The target is an RNA polymerase sigma factor from Halieaceae.

Target sequence: MPKLPALLEELRDQHQRAHGWSLACCAWQQDLAEDVLQEAYLRVLDGRATFSGGSALTTWFYAVIRRVASEQRRGAARRAALNLRLVTEEPASTAAEDAAGALSVEARADSLRAALLQLSERQREVLHLVFYAEFTLEEAAQTLDITVGSARTHYHRGKRRLAELLQLEQDDD

Starting nanobody, numbered sequentially along the chain: QVQLQESGGGLVQAGGSLRLSCAASGSISSIYFLTWYRQAPGKQREWVATMLNNYYKSYASSVEGRFTLSRDNAKNTVYLQMNSLKPEDTAVYYCNLGTWRGDYWGQGTQVTVSS

Modelled complex:
Amino acid sequence: MPKLPALLEELRDQHQRAHGWSLACCAWQQDLAEDVLQEAYLRVLDGRATFSGGSALTTWFYAVIRRVASEQRRGAARRAALNLRLVTEEPASTAAEDAAGALSVEARADSLRAALLQLSERQREVLHLVFYAEFTLEEAAQTLDITVGSARTHYHRGKRRLAELLQLEQDDD
Amino acid sequence: QVQLQESGGGLVQAGGSLRLSCAASGSISSIYFLTWYRQAPGKQREWVATMLNNYYKSYASSVEGRFTLSRDNAKNTVYLQMNSLKPEDTAVYYCNLGTWRGDYWGQGTQVTVSS
Repeated sequence: MPKLPALLEELRDQHQRAHGWSLACCAWQQDLAEDVLQEAYLRVLDGRATFSGGSALTTWFYAVIRRVASEQRRGAARRAALNLRLVTEEPASTAAEDAAGALSVEARADSLRAALLQLSERQREVLHLVFYAEFTLEEAAQTLDITVGSARTHYHRGKRRLAELLQLEQDDD
Repeated sequence: QVQLQESGGGLVQAGGSLRLSCAASGSISSIYFLTWYRQAPGKQREWVATMLNNYYKSYASSVEGRFTLSRDNAKNTVYLQMNSLKPEDTAVYYCNLGTWRGDYWGQGTQVTVSS
């Protein structure tokens, strides 16, 4: 039997990228993303998720992360709906700083994240997989369990929408 | 910022034992990979063992059965217990902490195994 050093080393080499993927799947909610990633590792290590070799290991693992994220987001949404009055902050002051003019690097990163969050989940996921994770559209389609044609459509629509959103934020000045 | 400090190296006779420590200071994410490497003079760095938190441990074939990773539950410290040491284990041993923010390296600790 091949030693699990190869699996563990591969997971280690991809840890930063896998964390970035879990953030994207969790709408950049950092605590949730870390819980998701930890559960994904546990499923792999305790045999609840097994790699069959029908894809690249990273493609398969990213699918595990996405599945866990979907499960946990649905649970969190139900819990928030049940507890909405006890801990929900007043919705005012989402720091609606309608900042105009030249943005700092941090402000531009926040603007990109905000624009990405306005995309559909599929568009955001495909953009992340192709642009940041450097997947092909075929690999992204495998990760999301959709057709390549669907992935291509989400990719192009997501890119167009993102360009529109980022130009609107530049017009404030 | 994470800082790593290895300790526990030294001179030991063949057949002896040493326990190396890798202590981490600073804020560490809830998920991390801790890896021991070693480098003998004039040779490339060699992987020795890797731990994912305390869930999974893996060892190079040259040390399997002789070296053991463990973690002190009360501390941010990982240990490498090295038993049945051989002259071939002589090297500077480095710990590496892999987190989602980046990799961190210690300065290394010398292990010398005499015949």

Every structure and outcome here reflects a computational model's view of the interface, not a laboratory measurement.

## Step 1: CDR2 and CDR3

In the starting design, our template, S58 grazes target L4, P5 and L8, G98 grazes H15, and W100 meets H19 and Q16. What does S58N/G98D/W100I do?

Prediction: A large loss. I100 reaches target H15, H19 and E34, but N58 and D98 make little contact. Packing on target P5, L8 and L11 thins, which may outweigh the additions.

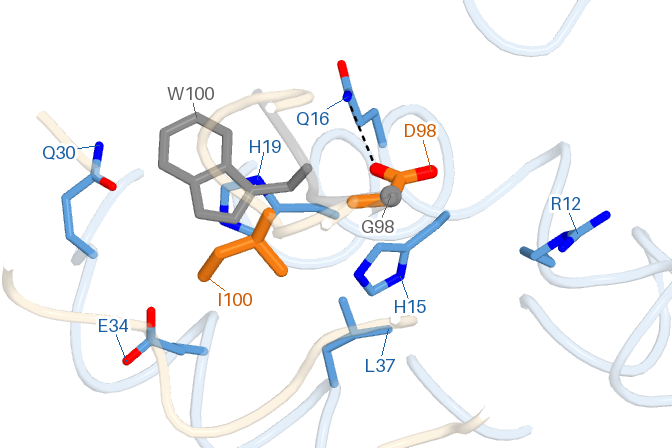
W100I and G98D beside target R12, H15, H19 and E34, with old side chains gray, new ones orange and target residues blue. In every panel, a dashed line is a polar contact in that particular model; the text counts only contacts that most of the models share.

## Step 2: Hydrophobic contacts

Binder F33 lies against target L8, L11, R12, H15 and Y41, L52 against Y41, and W100 against H19. How does F33Y/L52F/W100L fare?

Prediction: The loss is large, and no reliable binding position emerges. Enlarging two neighbors of target Y41 may crowd it.

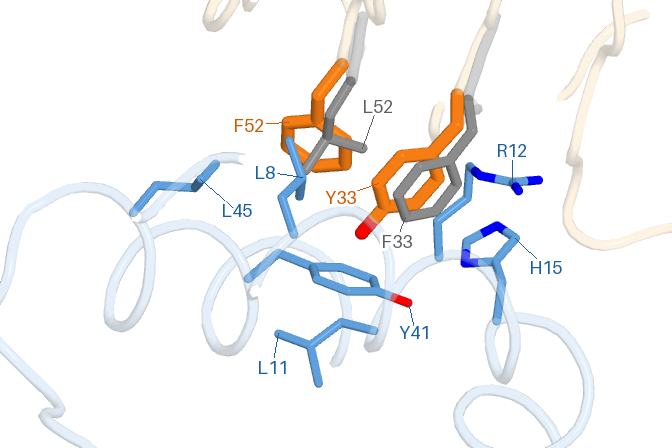
F33Y and L52F near target L8, H15 and Y41.

## Step 3: Positions 58, 98 and 101

Binder S58 and G98 only skim the target, while R101's backbone hydrogen-bonds to target Q16. What follows from S58V/G98L/R101S?

Prediction: A gain, and this becomes the template. V58 settles against target L4, P5 and L8, and L98 against R12 and Q16. S101 only brushes Q16, but binder T99's backbone now bonds to it, and Y56 bonds to target D46. The added nonpolar surface probably fills loosely packed spots, though no single mutation can be credited.

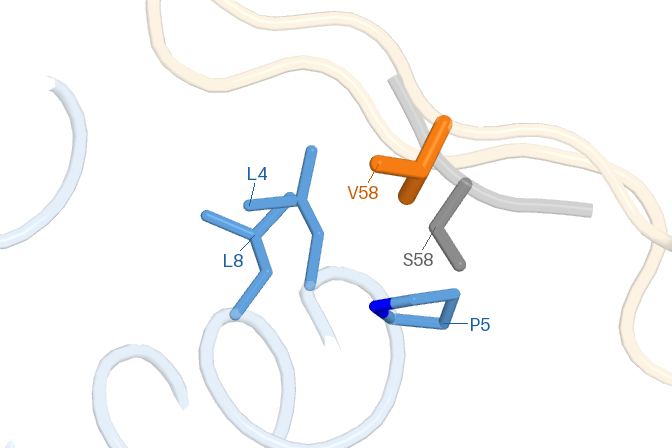
S58V beside target L4, P5 and L8.

## Step 4: A ring and two asparagines

Binder F33 spans the target from L8 to Y41, whereas N53 and N54 make no lasting contact. What about F33M/N53G/N54S?

Prediction: A loss, with the binder shifting. M33 touches target L8, Y41 and L45, while G53 and S54 stay free. Binder Y32 replaces I31 against target H15 and L37. Flexible methionine may support this patch less well than a flat ring.

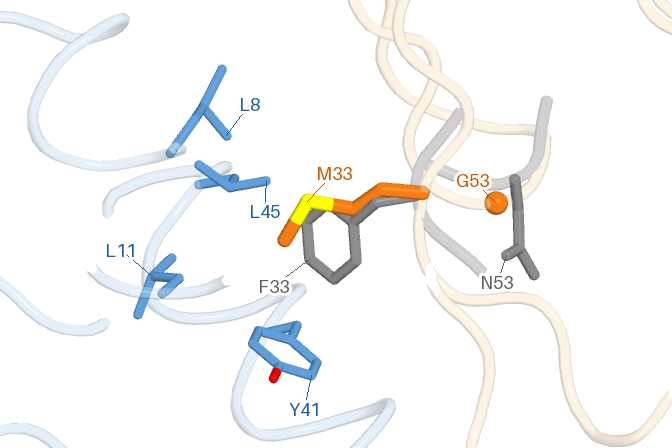
F33M and N53G near target L8, Y41 and L45, with the old binder overlaid on the new pose.

## Step 5: CDR1 and position 56

Binder S30 hydrogen-bonds to target E34, I31 sits among H15, E34, L37, Q38 and Y41, and Y56 meets L45 and D46. How does S30G/I31Y/Y56H compare?

Prediction: It brings a large loss. The binder moves, leaving G30 free, Y31 skimming target Q38 and H56 against L42. Binder F33 also leaves target L11, R12 and H15, which new Y32 contacts apparently cannot offset.

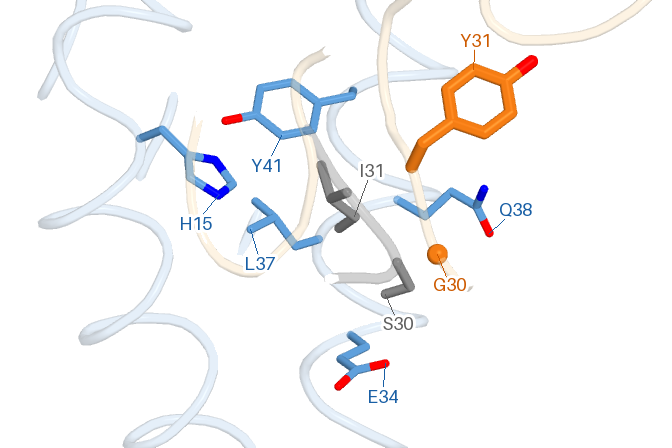
I31Y and S30G near target E34, L37 and Q38.

## Step 6: Positions 31, 55 and 58

Binder I31 occupies the patch around target L37, Y55 brushes Q38 and L42, and V58 covers L4, P5 and L8. What does I31L/Y55R/V58H change?

Prediction: The result is a loss. R55 rests on target L42, but L31 gives up E34 and H58 gives up P5, which binder W47 picks up. Polar histidine may suit that greasy corner less than valine.

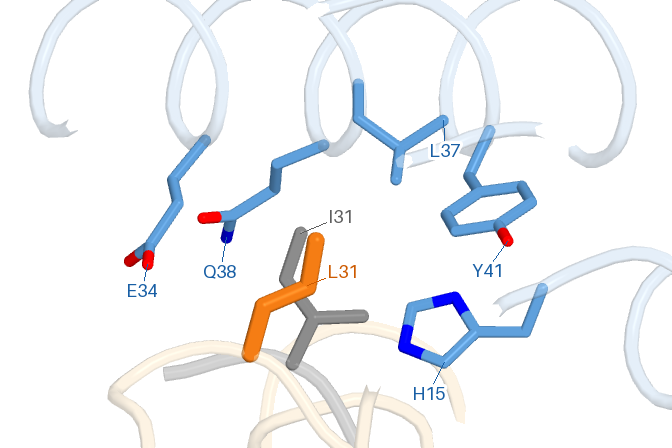
I31L among target H15, L37, Q38 and Y41.

## Step 7: Two hydrogen bonds

Binder Y56 hydrogen-bonds to target D46 and N96 to R12, while G102 grazes Q16. Where does Y56L/N96P/G102S lead?

Prediction: To a large loss, with no dependable placement. Neither leucine nor proline has a side chain that can make those bonds, and proline may distort the base of CDR3.

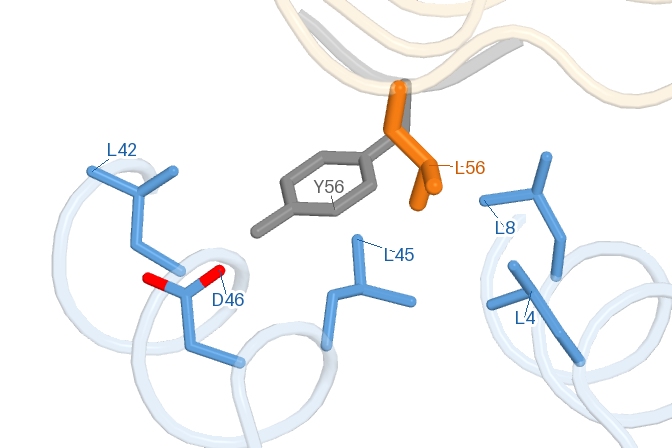
Y56L near target L45 and D46, with the variant overlaid on the template's pose.

## Step 8: Two aromatic residues

Binder F33 lies between target L8, H15 and Y41, Y56 meets L45 and D46, and G102 skims Q16. What happens with F33S/Y56I/G102N?

Prediction: A large loss leaves the complex uncertain. Removing both rings probably strips away too much packing surface.

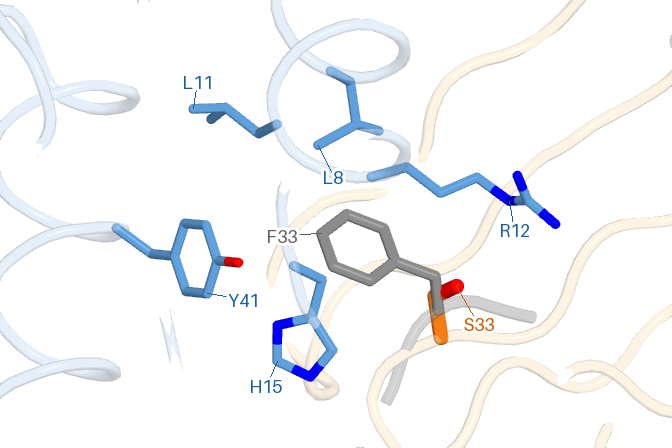
F33S near target L8, R12 and Y41, with the variant overlaid on the template's pose.

## Step 9: Polar side chains

Binder F33 and L98 both lean on target R12, and Y55 lightly touches Q38 and L42. How does F33H/Y55S/L98E do?

Prediction: The binder finds no convincing position, and the loss is large. Glutamate could in principle pair with R12, but the surrounding surface may prefer nonpolar partners.

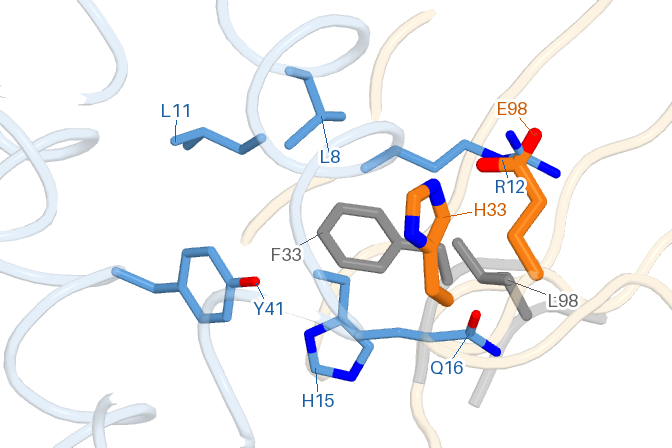
F33H and L98E near target R12, H15 and Q16, with the variant overlaid on the template's pose.

## Step 10: Loop tips

Binder N54 has no stable contact, Y55 grazes target Q38 and L42, and W100 rests on H19. What comes of N54S/Y55G/W100R?

Prediction: A gain, making this the new template. R100 forms a salt bridge with target E34, S54 brushes L42, and G55 is free. The binder shifts, so Y32 replaces I31 against target H15 and L37, and I31's backbone bonds to Q38. Charge pairing plausibly helps, although the smaller CDR2 residues may contribute too.

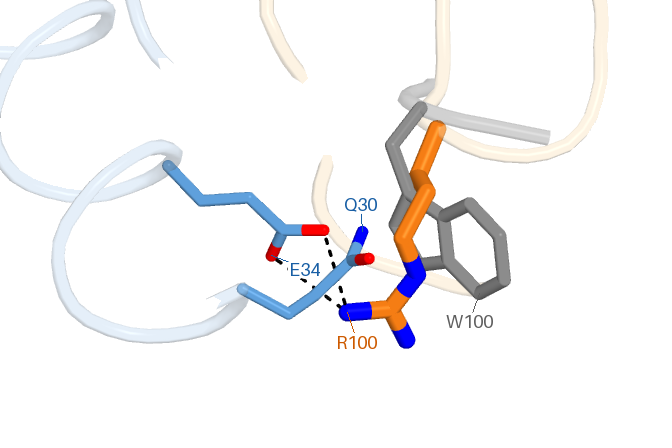
W100R beside target Q30 and E34, with the old binder overlaid on the new pose.

## Step 11: Positions 50, 56 and 96

Binder T50 skims target L8, Y56 now covers L42, L45 and D46, and N96 bonds to R12. What is the effect of T50Y/Y56N/N96Q?

Prediction: A large loss, without a trustworthy arrangement. Asparagine probably covers the target leucines poorly, and the larger residues at 50 and 96 may not fit.

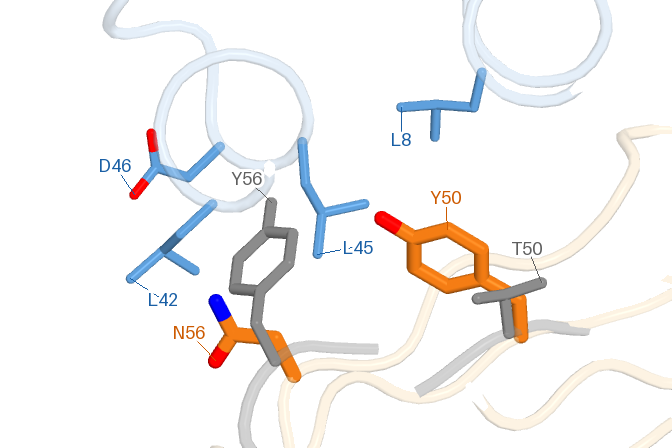
Y56N and T50Y near target L8, L42, L45 and D46.

## Step 12: CDR1 and CDR3

Binder Y32 nestles among target H15, L37, Q38 and Y41, N96 bonds to R12, and R100 pairs with E34. How does Y32S/N96W/R100H turn out?

Prediction: As a loss. S32 hydrogen-bonds to target Q38, W96 leans on R12, and H100 meets Q16 and H19. The salt bridges to E34 and from binder D103 to R12 both vanish, probably adding to the cost of removing Y32's ring.

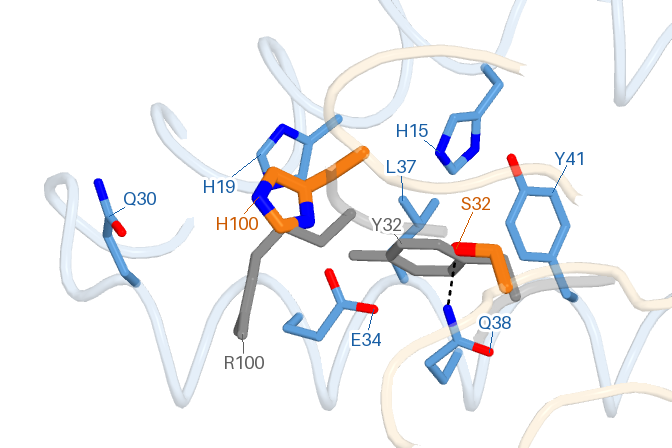
Y32S and R100H near target H15, H19, E34 and Q38.

## Step 13: Neighboring rings and a valine

Binder Y32 and F33 share target Y41, F33 also meets R12, and V58 touches L4. What does Y32Q/F33M/V58W bring?

Prediction: A large loss, with the binding geometry unresolved. CDR1 likely misses its aromatic surface, and tryptophan may be too bulky at 58.

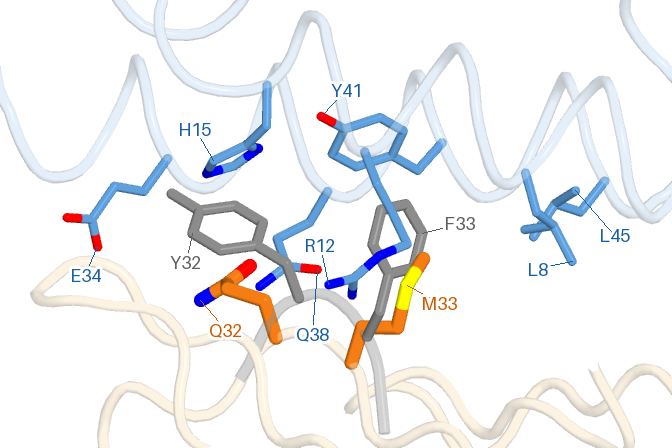
Y32Q and F33M near target R12, H15 and Y41, with the variant overlaid on the template's pose.

## Step 14: Along one target helix

Binder S30 grazes target E34 and Q38, Y32 covers the L37 patch, and L52 meets Y41, L42 and L45. What about S30Y/Y32N/L52W?

Prediction: The loss is large, and the binder cannot be placed reliably. Asparagine may leave a gap while the new rings crowd the helix.

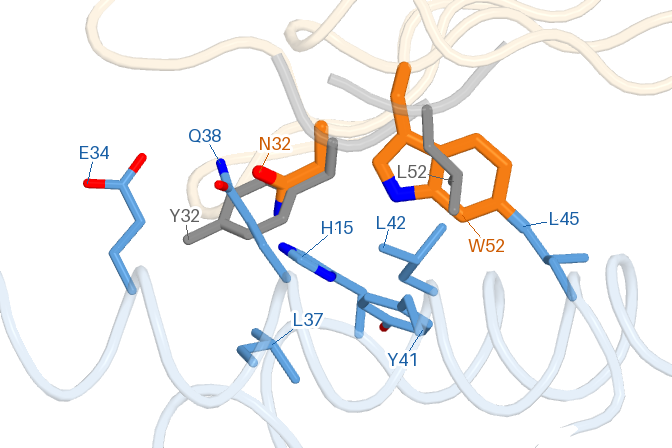
Y32N and L52W near target L37, Y41, L42 and L45.

## Step 15: Smaller side chains

Binder I31 bonds to target Q38 through its backbone, N53 brushes Q38, and K57 has no lasting contact. How does I31V/N53G/K57T compare?

Prediction: Essentially no change, so the template stays. V31 and G53 keep those contacts, T57 remains free, and binder T50 settles onto target L8. The replaced side chains seem to contribute little in this arrangement.

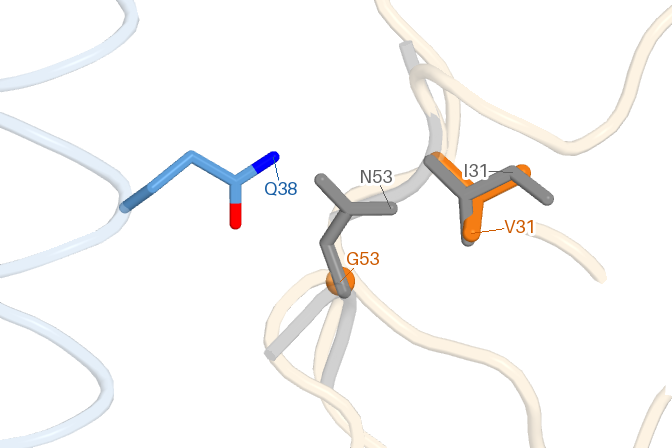
I31V and N53G beside target Q38.

## What does this target want from a binder?

The best design comes from step 10. It carries N54S/Y55G/S58V/G98L/W100R/R101S and shows a large predicted gain over the start, with a confidently modelled interface.

Final sequence: QVQLQESGGGLVQAGGSLRLSCAASGSISSIYFLTWYRQAPGKQREWVATMLNSGYKVYASSVEGRFTLSRDNAKNTVYLQMNSLKPEDTAVYYCNLLTRSGDYWGQGTQVTVSS

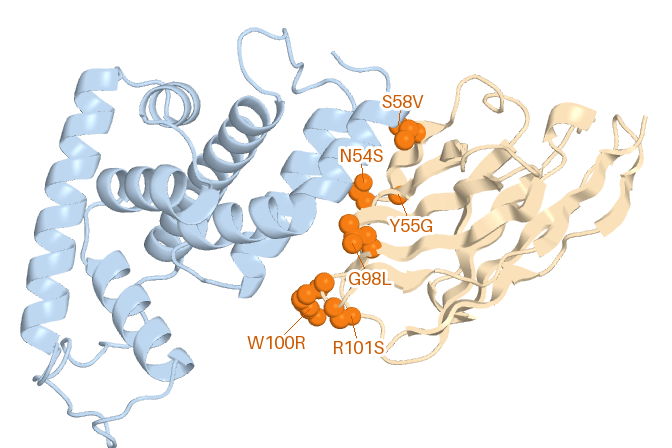
The final complex, with the target pale blue, the binder pale orange and side chains that differ from the start as orange spheres.

The predictions favor aromatic and aliphatic cover across the target's helices. Binder Y32 lies on target H15, L37, Q38 and Y41, F33 on R12 and Y41, and Y56 on L42, L45 and D46. Binder L52 adds nonpolar packing around target L42, L98 meets H15, and W47 and V58 cover the corner around L4.

They also favor complementary charges and hydrogen bonds. Binder R100 pairs with target E34, while binder D103, N96 and Y37 hold target R12.

They disfavor replacing the rings at 32, 33 and 56 with smaller or more polar residues, adding bulk at 52, and disturbing the partners of target R12 and E34. Binder positions 31, 53 and 57 appear to tolerate smaller side chains in the final arrangement. Because the mutations come in groups, each single-position preference remains an inference.